Q: The target is a GNAT family N-acetyltransferase from Bacillota.

Target sequence: MNIKLIPAKEEHCDLLFKWVNDETVRKNSFNTNEIDYEQHKKWFENKIKSSNTFIYICYIDKKIPIGQIRVDMEDGIGFIDYSIDKKYRGQGYGTKLLKEIVNKFKNEVRNIRRLVGKVKIENIPSQKAFAKAGYRHEKKNDYIEYYIDL

Starting minibinder: GEEVFPVDFTEEEISSAPNPNRLELSDDVYSVLLKHNKGKPFLAEILGKRVRARVVKDGDKKYLEILE

Computed backbone of the complex, before any changes:
């Protein structure tokens, strides 16, 4: 089963809002507060126009959106934020997504040296997904930093 | 609340379908929707509109059938 990363468009605003406000996603985020829709809309409209932010929707056969991955670029380092729709979790899609972003960035993004994900210590599913996707890790005080050099 | 299953058909795909209430699916999409809905009707979202739908097989072809 192939997944594909498709750049997010304005019509994905509500879908991304649903995903970011999923209870598990909020709990696993470093800011656990529920996200306001108008704040999300303004943020999203700004981010899809930014040259330093890449937002993708992960699809099965360009029909079923199953998750998202965002990469914020800073000085040659891409900081990953990803999530899988609740109904598709636990099936290895997170691992496939984290592998696919490495391939996509190696081939399509200039000046990328490293991809990094910061994962809470209690977020075991995400830790396993990064590890299975071949990222190395370093434990910090309050989180685990997963990284892969490109 | 009832789970909503987005299925991203384009306006062109819908307008060009021989039957507007039966939209063709790939084997992978059919299998995913069949698995997660256990073969029962479900709430799909197509072009921002929510419709009652189910997956059906007719010969070798697989479809999303729109019920209402």
């Amino acid at each position: 089963m192939n997944i594909k990363l498709i750049p997010a468009k304005e019509e994905h605003c509500d879908l991304l809002f649903k995903w970011v406000n999923d209870e598990t996603v909020r709990k696993n985020s470093f800011n656990t507060n529920e996200i306001d829709y108008e704040q999300h809309k303004k943020w999203f409209e700004n981010k899809i126009k930014s040259s330093n932010t890449f937002i993708y929707i992960c699809y099965i056969d360009k029909k079923i959106p199953i998750g998202q991955i965002r990469v914020d670029m800073e000085d040659g380092i891409g900081f990953i934020d990803y999530s899988i729709d609740k109904k598709y979790r636990g099936q290895g899609y997170g691992t496939k997504l984290l592998k696919e972003i490495v391939n996509k960035f190696k081939n399509e993004v200039r000046n990328i040296r490293r991809l990094v994900g910061k994962v809470k210590i209690e977020n075991i599913p995400s830790q396993k997904a990064f590890a299975k996707a071949g990222y190395r890790h370093e434990k910090k005080n309050d989180y685990i930093e997963y990284y892969i050099d490109l | 609340g009832e789970e909503v299953f987005p299925v991203d058909f384009t306006e062109e795909e819908i307008s060009s379908a021989p039957n507007p209430n039966r939209l063709e699916l790939s084997d992978d999409v059919y299998s995913v929707l069949l698995k997660h809905n256990k073969g029962k009707p479900f709430l799909a979202e197509i072009l921002g509109k929510r419709v009652r739908a189910r997956v059906v097989k007719d010969g070798d072809k697989k479809y999303l059938e729109i019920l209402e």

A: The structures and outcomes here are all computed, with binding judged by scoring modelled interfaces rather than by measurement.

Q: The binder's E3, in a loop, rests against the target's K87. What does the swap E3D do?

A: Predicted binding is unchanged, so the starting design remains the parent, the best design so far. D3 still touches K87, suggesting that a shorter acid serves equally well.

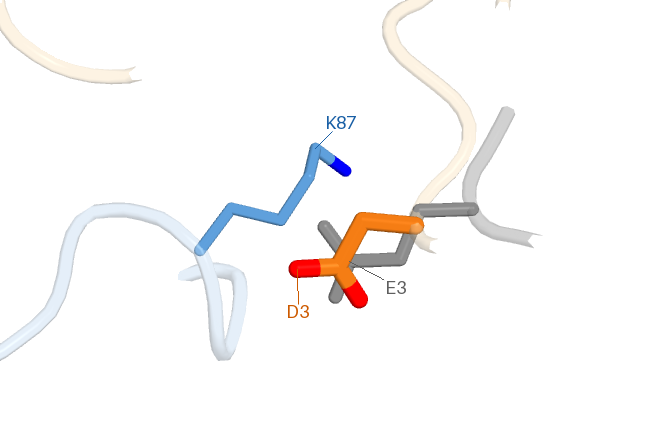
E3D beside the target's K87, with the old side chain gray, the new one orange and target residues blue. The close-ups each come from a single predicted structure, whose polar contacts are dashed; the description keeps to bonds found in a majority of the models.

Q: In the same binder loop, F9 lies against the target's K63. What about F9D?

A: The variant ranks far lower and has no reliable docked position. Aspartate could in principle pair with lysine, but the ring's packing, probably along the lysine's hydrocarbon stem, seems to matter more.

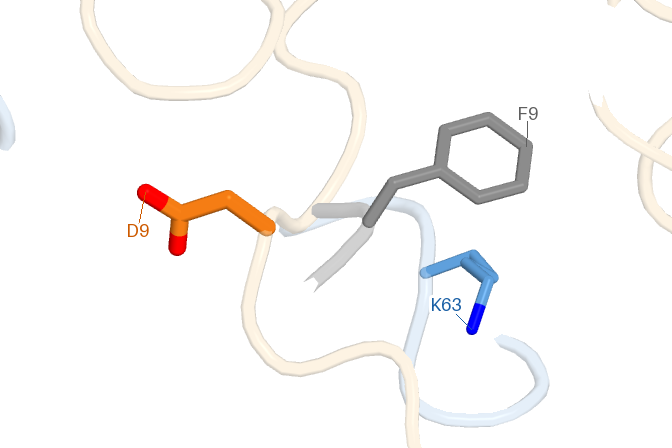
F9D laid onto the parent's pose, with the target's K63.

Q: And F9L, replacing that ring on K63 with leucine?

A: It is inferior by the score, and its placement is again uncertain. Being hydrophobic is apparently not enough here.

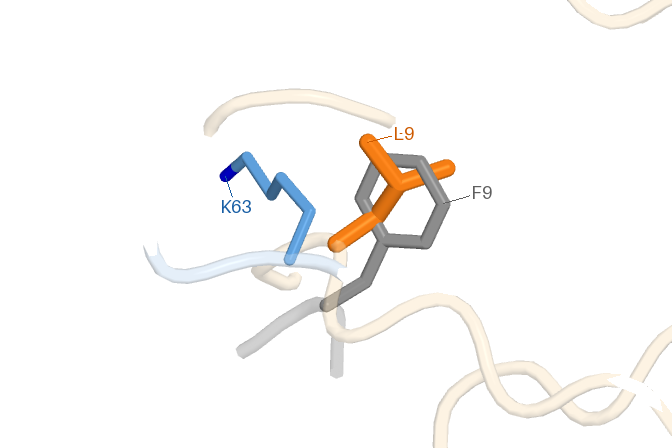
F9L near the target's K63.

Q: The binder's loop residue V4 hydrogen-bonds through its backbone to the target's K87. How does V4F fare?

A: It ranks about level, and the parent stays. F4 keeps the bond, which needs no particular side chain. The neighboring F5 gains contact with the target's Y88, to no evident benefit.

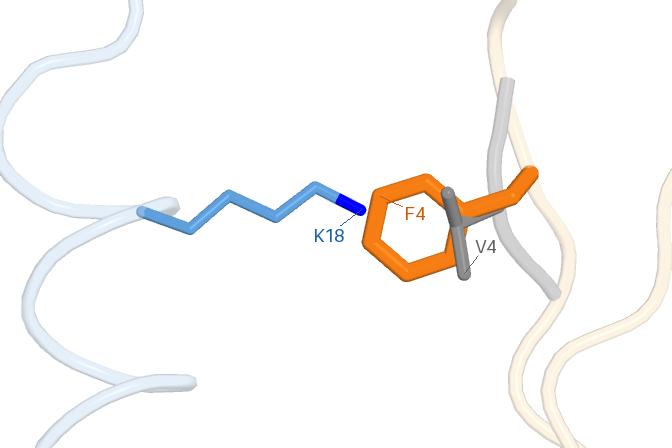
V4F with the target's K18.

Q: The binder's F5 leans on the target's K87. What comes of F5Y?

A: Predicted binding is improved, and this becomes the parent. Y5 touches both K87 and Y88 of the target. Tyrosine keeps the ring and adds a hydroxyl, which may suit these partly polar neighbors. The Y88 contact alone is a doubtful explanation, since it also appears with V4F.

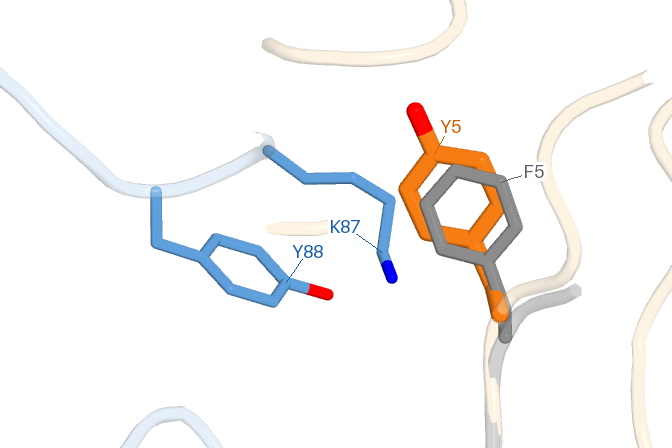
F5Y beside the target's K87 and Y88.

Q: V29, in the binder's second helix, sits against the target's K63 and I64. What happens with V29S?

A: This is expected to be a much weaker binder, and no dependable pose emerges. Small, polar serine probably cannot replace valine's nonpolar packing against I64.

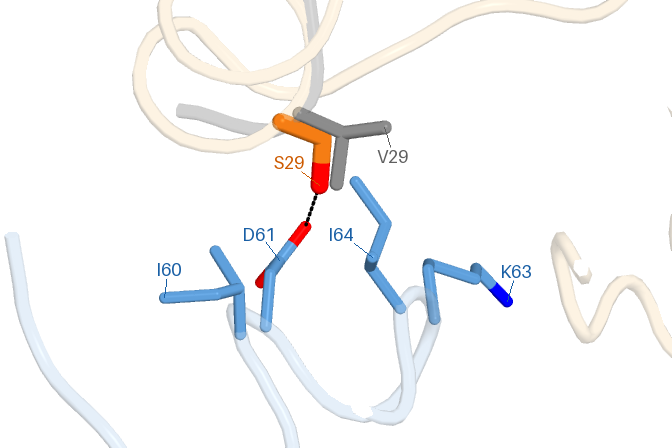
V29S with the target's I60, D61, K63 and I64.

Q: The binder's loop residue D8 hydrogen-bonds to the target's Y59, touches Y59 and K63, and makes a backbone-to-backbone hydrogen bond with K63. What about D8A?

A: The variant ranks higher and takes over as parent. A8 gives up Y59 but keeps the packing and backbone bond with K63. The target's I64 gains contact with the binder's V7 and loses it with V32. Perhaps the aspartate's hydrogen bond does not repay the cost of partly burying a charge.

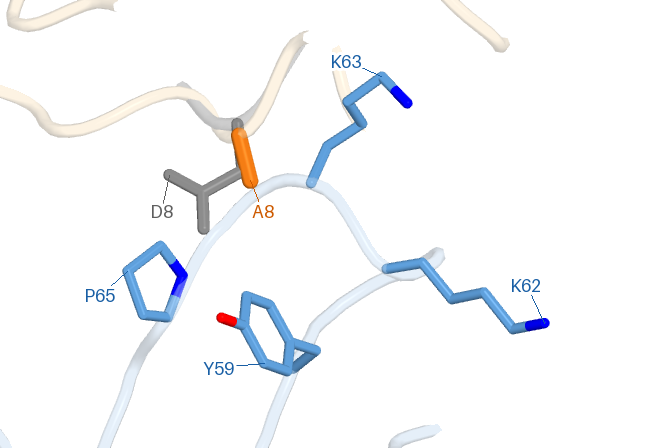
D8A among the target's Y59, K62, K63 and P65.

Q: In this parent, the binder's Y5 rests on the target's K87. How does Y5M compare?

A: Predicted binding is reduced. M5 still touches K87, but the binder loses V4's backbone bond to K87 and H36's contact with the target's Y88. A flexible chain may support this region less well than a ring.

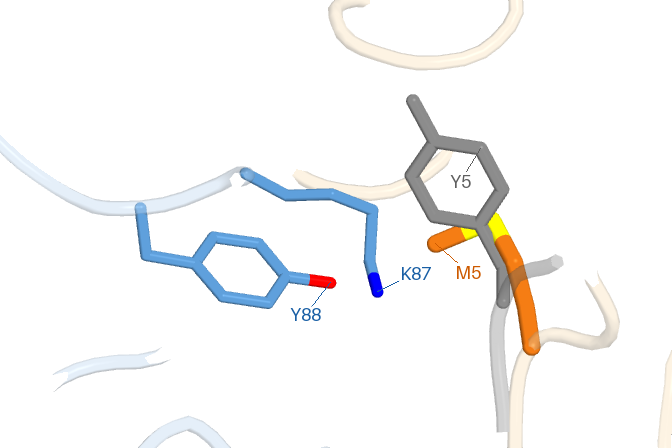
Y5M near the target's K87 and Y88.

Q: And Y5Q, at that same contact with K87?

A: It falls far below the parent in rank. Q5 hydrogen-bonds to the target's K87 and Y88, yet V4's backbone bond is again lost. Polar bonds seem a poor substitute for aromatic packing here.

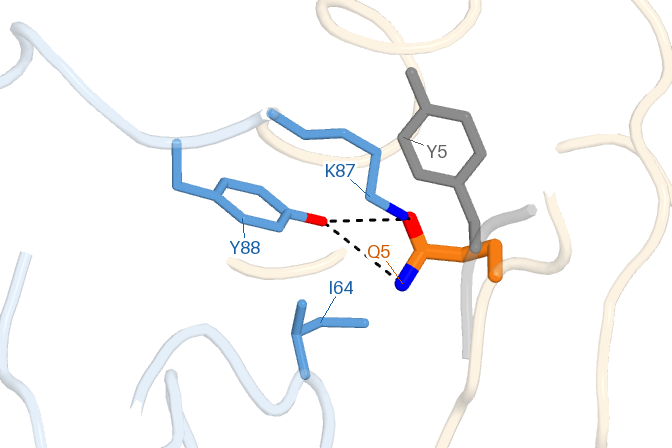
Y5Q with the target's I64, K87 and Y88.

Q: H36, in the binder's second helix, lies against the target's Y88. What does H36R do?

A: Predicted binding holds steady, so the parent is retained. R36 touches the target's K87 instead of Y88, apparently an even trade.

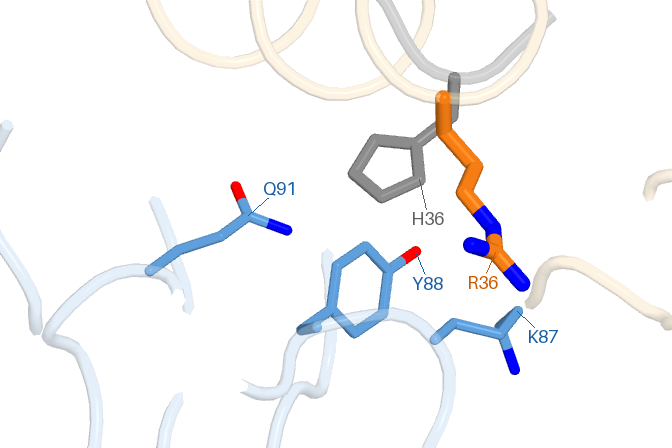
H36R near the target's K87, Y88 and Q91.

Q: Returning to the binder's F9 on the target's K63, what about F9V?

A: The variant ranks lower. V9 only grazes K63, and the binder's V7 loses contact with it, although A8 gains a backbone hydrogen bond there. As with leucine and aspartate, the likely problem is the missing broad, flat ring.

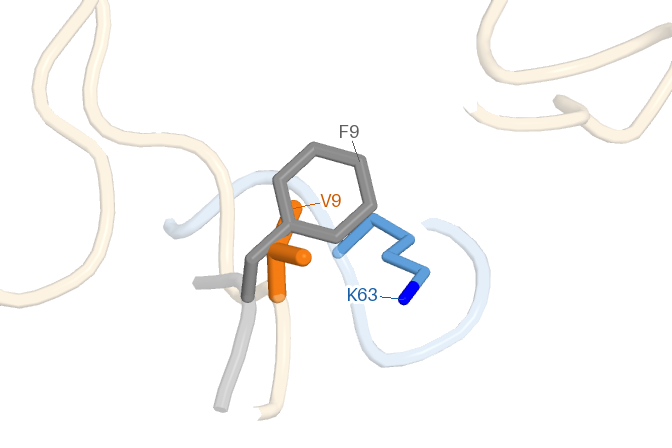
F9V beside the target's K63.

Q: What if the binder's H36, on the target's Y88, undergoes the swap H36K?

A: The ranking hardly moves, and the swap is not kept. K36 retains Y88 and hydrogen-bonds to the backbone of the target's K87. The target's I64 trades the binder's V7 for V32, and the binder's E3 no longer sits near the like-charged target residue D85. These shifts bring no net gain.

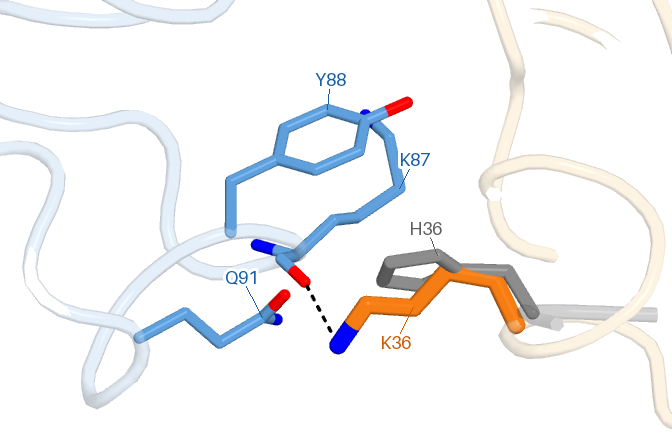
H36K with the target's K87, Y88 and Q91.

Q: The binder's A8 touches the target's K63 and pairs with its backbone. How does A8L fare?

A: It is far inferior by the score. L8 keeps the backbone pairing and touches the target's Y59, K63 and P65. The binder's Y5, V32 and H36 also gain contacts, but V7 comes away from the target's K63 and I64. Leucine's bulk may push the loop out of place, outweighing the added contacts.

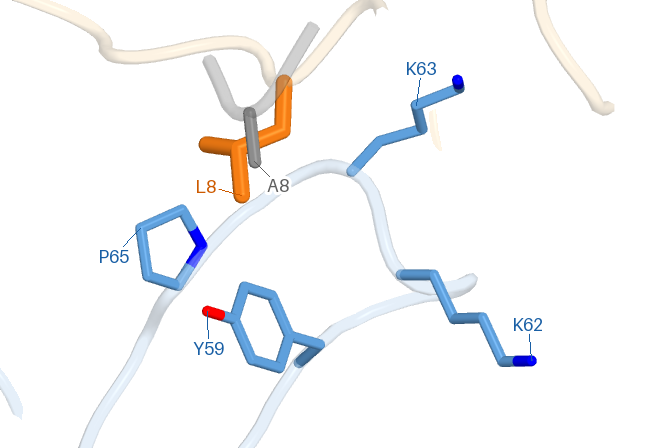
A8L among the target's Y59, K62, K63 and P65.

Q: What about H36Q, where the binder's histidine meets the target's Y88?

A: This variant is expected to be a stronger binder and becomes the parent. Q36 keeps Y88 and hydrogen-bonds to the backbone of the target's K87. Lysine does both without benefit, so those contacts cannot be the whole reason. A neutral amide may be more comfortable than a positive charge beside K87.

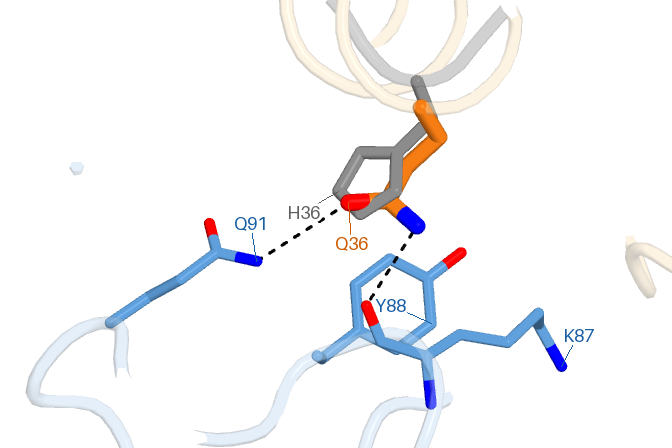
H36Q near the target's K87, Y88 and Q91.

Q: L33, in the same binder helix, packs against the target's I64. What follows from L33P?

A: Predicted binding is sharply reduced, with no trustworthy placement on the target. Proline removes leucine's nonpolar reach and tends to disrupt helices, and either effect could be responsible.

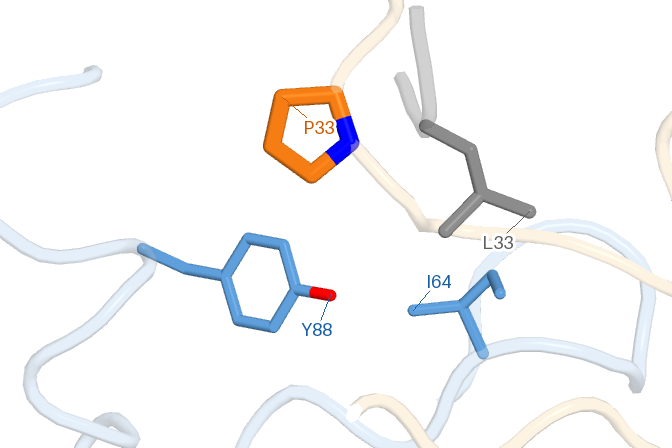
L33P laid onto the parent's pose, with the target's I64 and Y88.

Q: The binder's loop residue P6 rests on the target's P65. And P6Y?

A: It ranks lower. Y6 keeps P65 and also reaches the target's L15, so the contacts do not explain the drop. Proline's rigidity may help shape the loop.

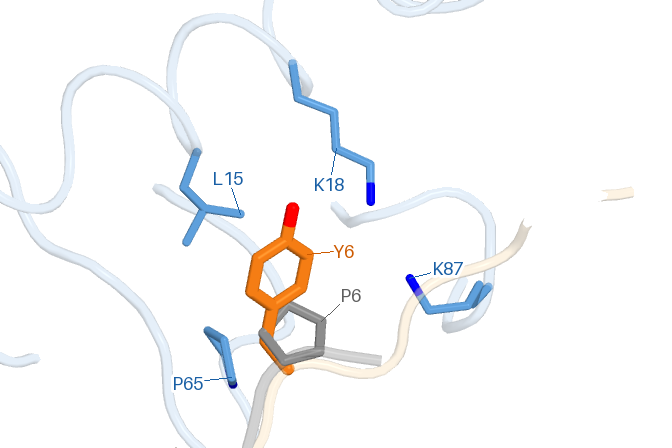
P6Y with the target's L15, K18, P65 and K87.

Q: In the current parent, the binder's E3 touches the target's K87 and forms salt bridges with K86 and K87. What does E3D do here?

A: The two are about equal by the score, and E3 stays. D3 touches K87 without the salt bridges, which suggests that they contribute little.

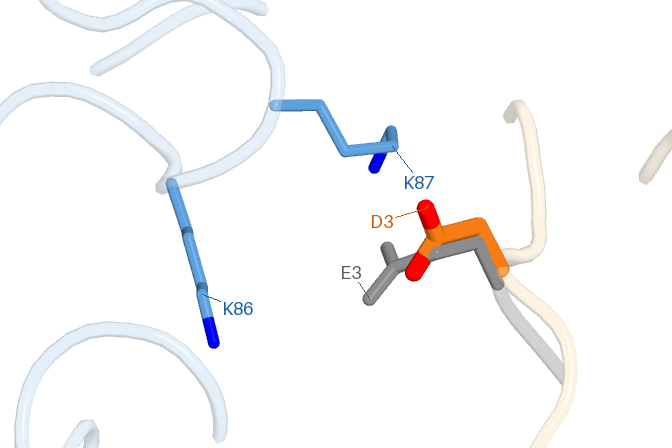
E3D beside the target's K86 and K87.

Q: S15, in the binder's first helix, has no consistent contact with the target. What about S15K?

A: Predicted binding is unchanged, and the swap is left behind. K15 makes no lasting contact either, probably because it lies outside the interface.

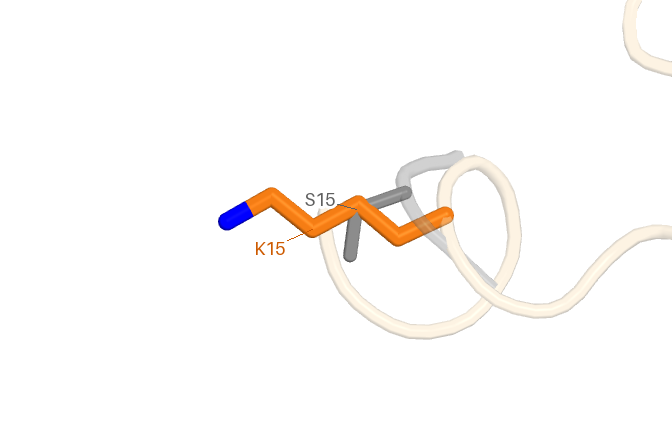
S15K, with no target residue close enough to be drawn.

Q: Which design is best overall?

A: The one carrying F5Y, D8A and H36Q. It ranks far higher than the start, and its interface is predicted with confidence.

Final sequence: GEEVYPVAFTEEEISSAPNPNRLELSDDVYSVLLKQNKGKPFLAEILGKRVRARVVKDGDKKYLEILE

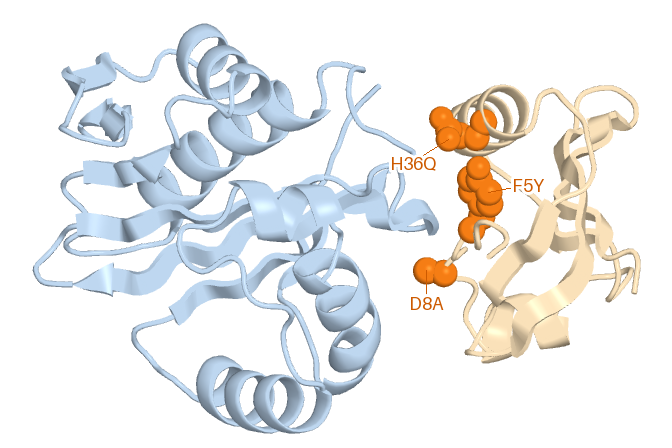
The final complex, with the target pale blue, the binder pale orange and the side chains that differ from the start as orange spheres.

Q: What does this target want from a binder?

A: The predictions favor a loop and a helix that together cover the target's K63 to P65, K87 and Y88. In the binder's loop, they favor an aromatic ring at position 5 against K87, preferably tyrosine, then proline at 6 against P65. Position 8 does best with small, uncharged alanine, its backbone paired with K63, and position 9 with phenylalanine against that same lysine.

In the binder's helix, they favor nonpolar V29 and L33 against the target's I64, and neutral glutamine at 36, reaching Y88 and the backbone of K87. Binder positions 3, 4 and 15 tolerate the swaps tried. The binder's V7, E13, S26, D28 and V32 also meet the target, but their preferences are untested.

The predictions argue against losing the rings at 5 and 9, adding bulk at 6 or 8, and placing serine at 29 or proline at 33, even where a swap offers extra contacts or a complementary charge.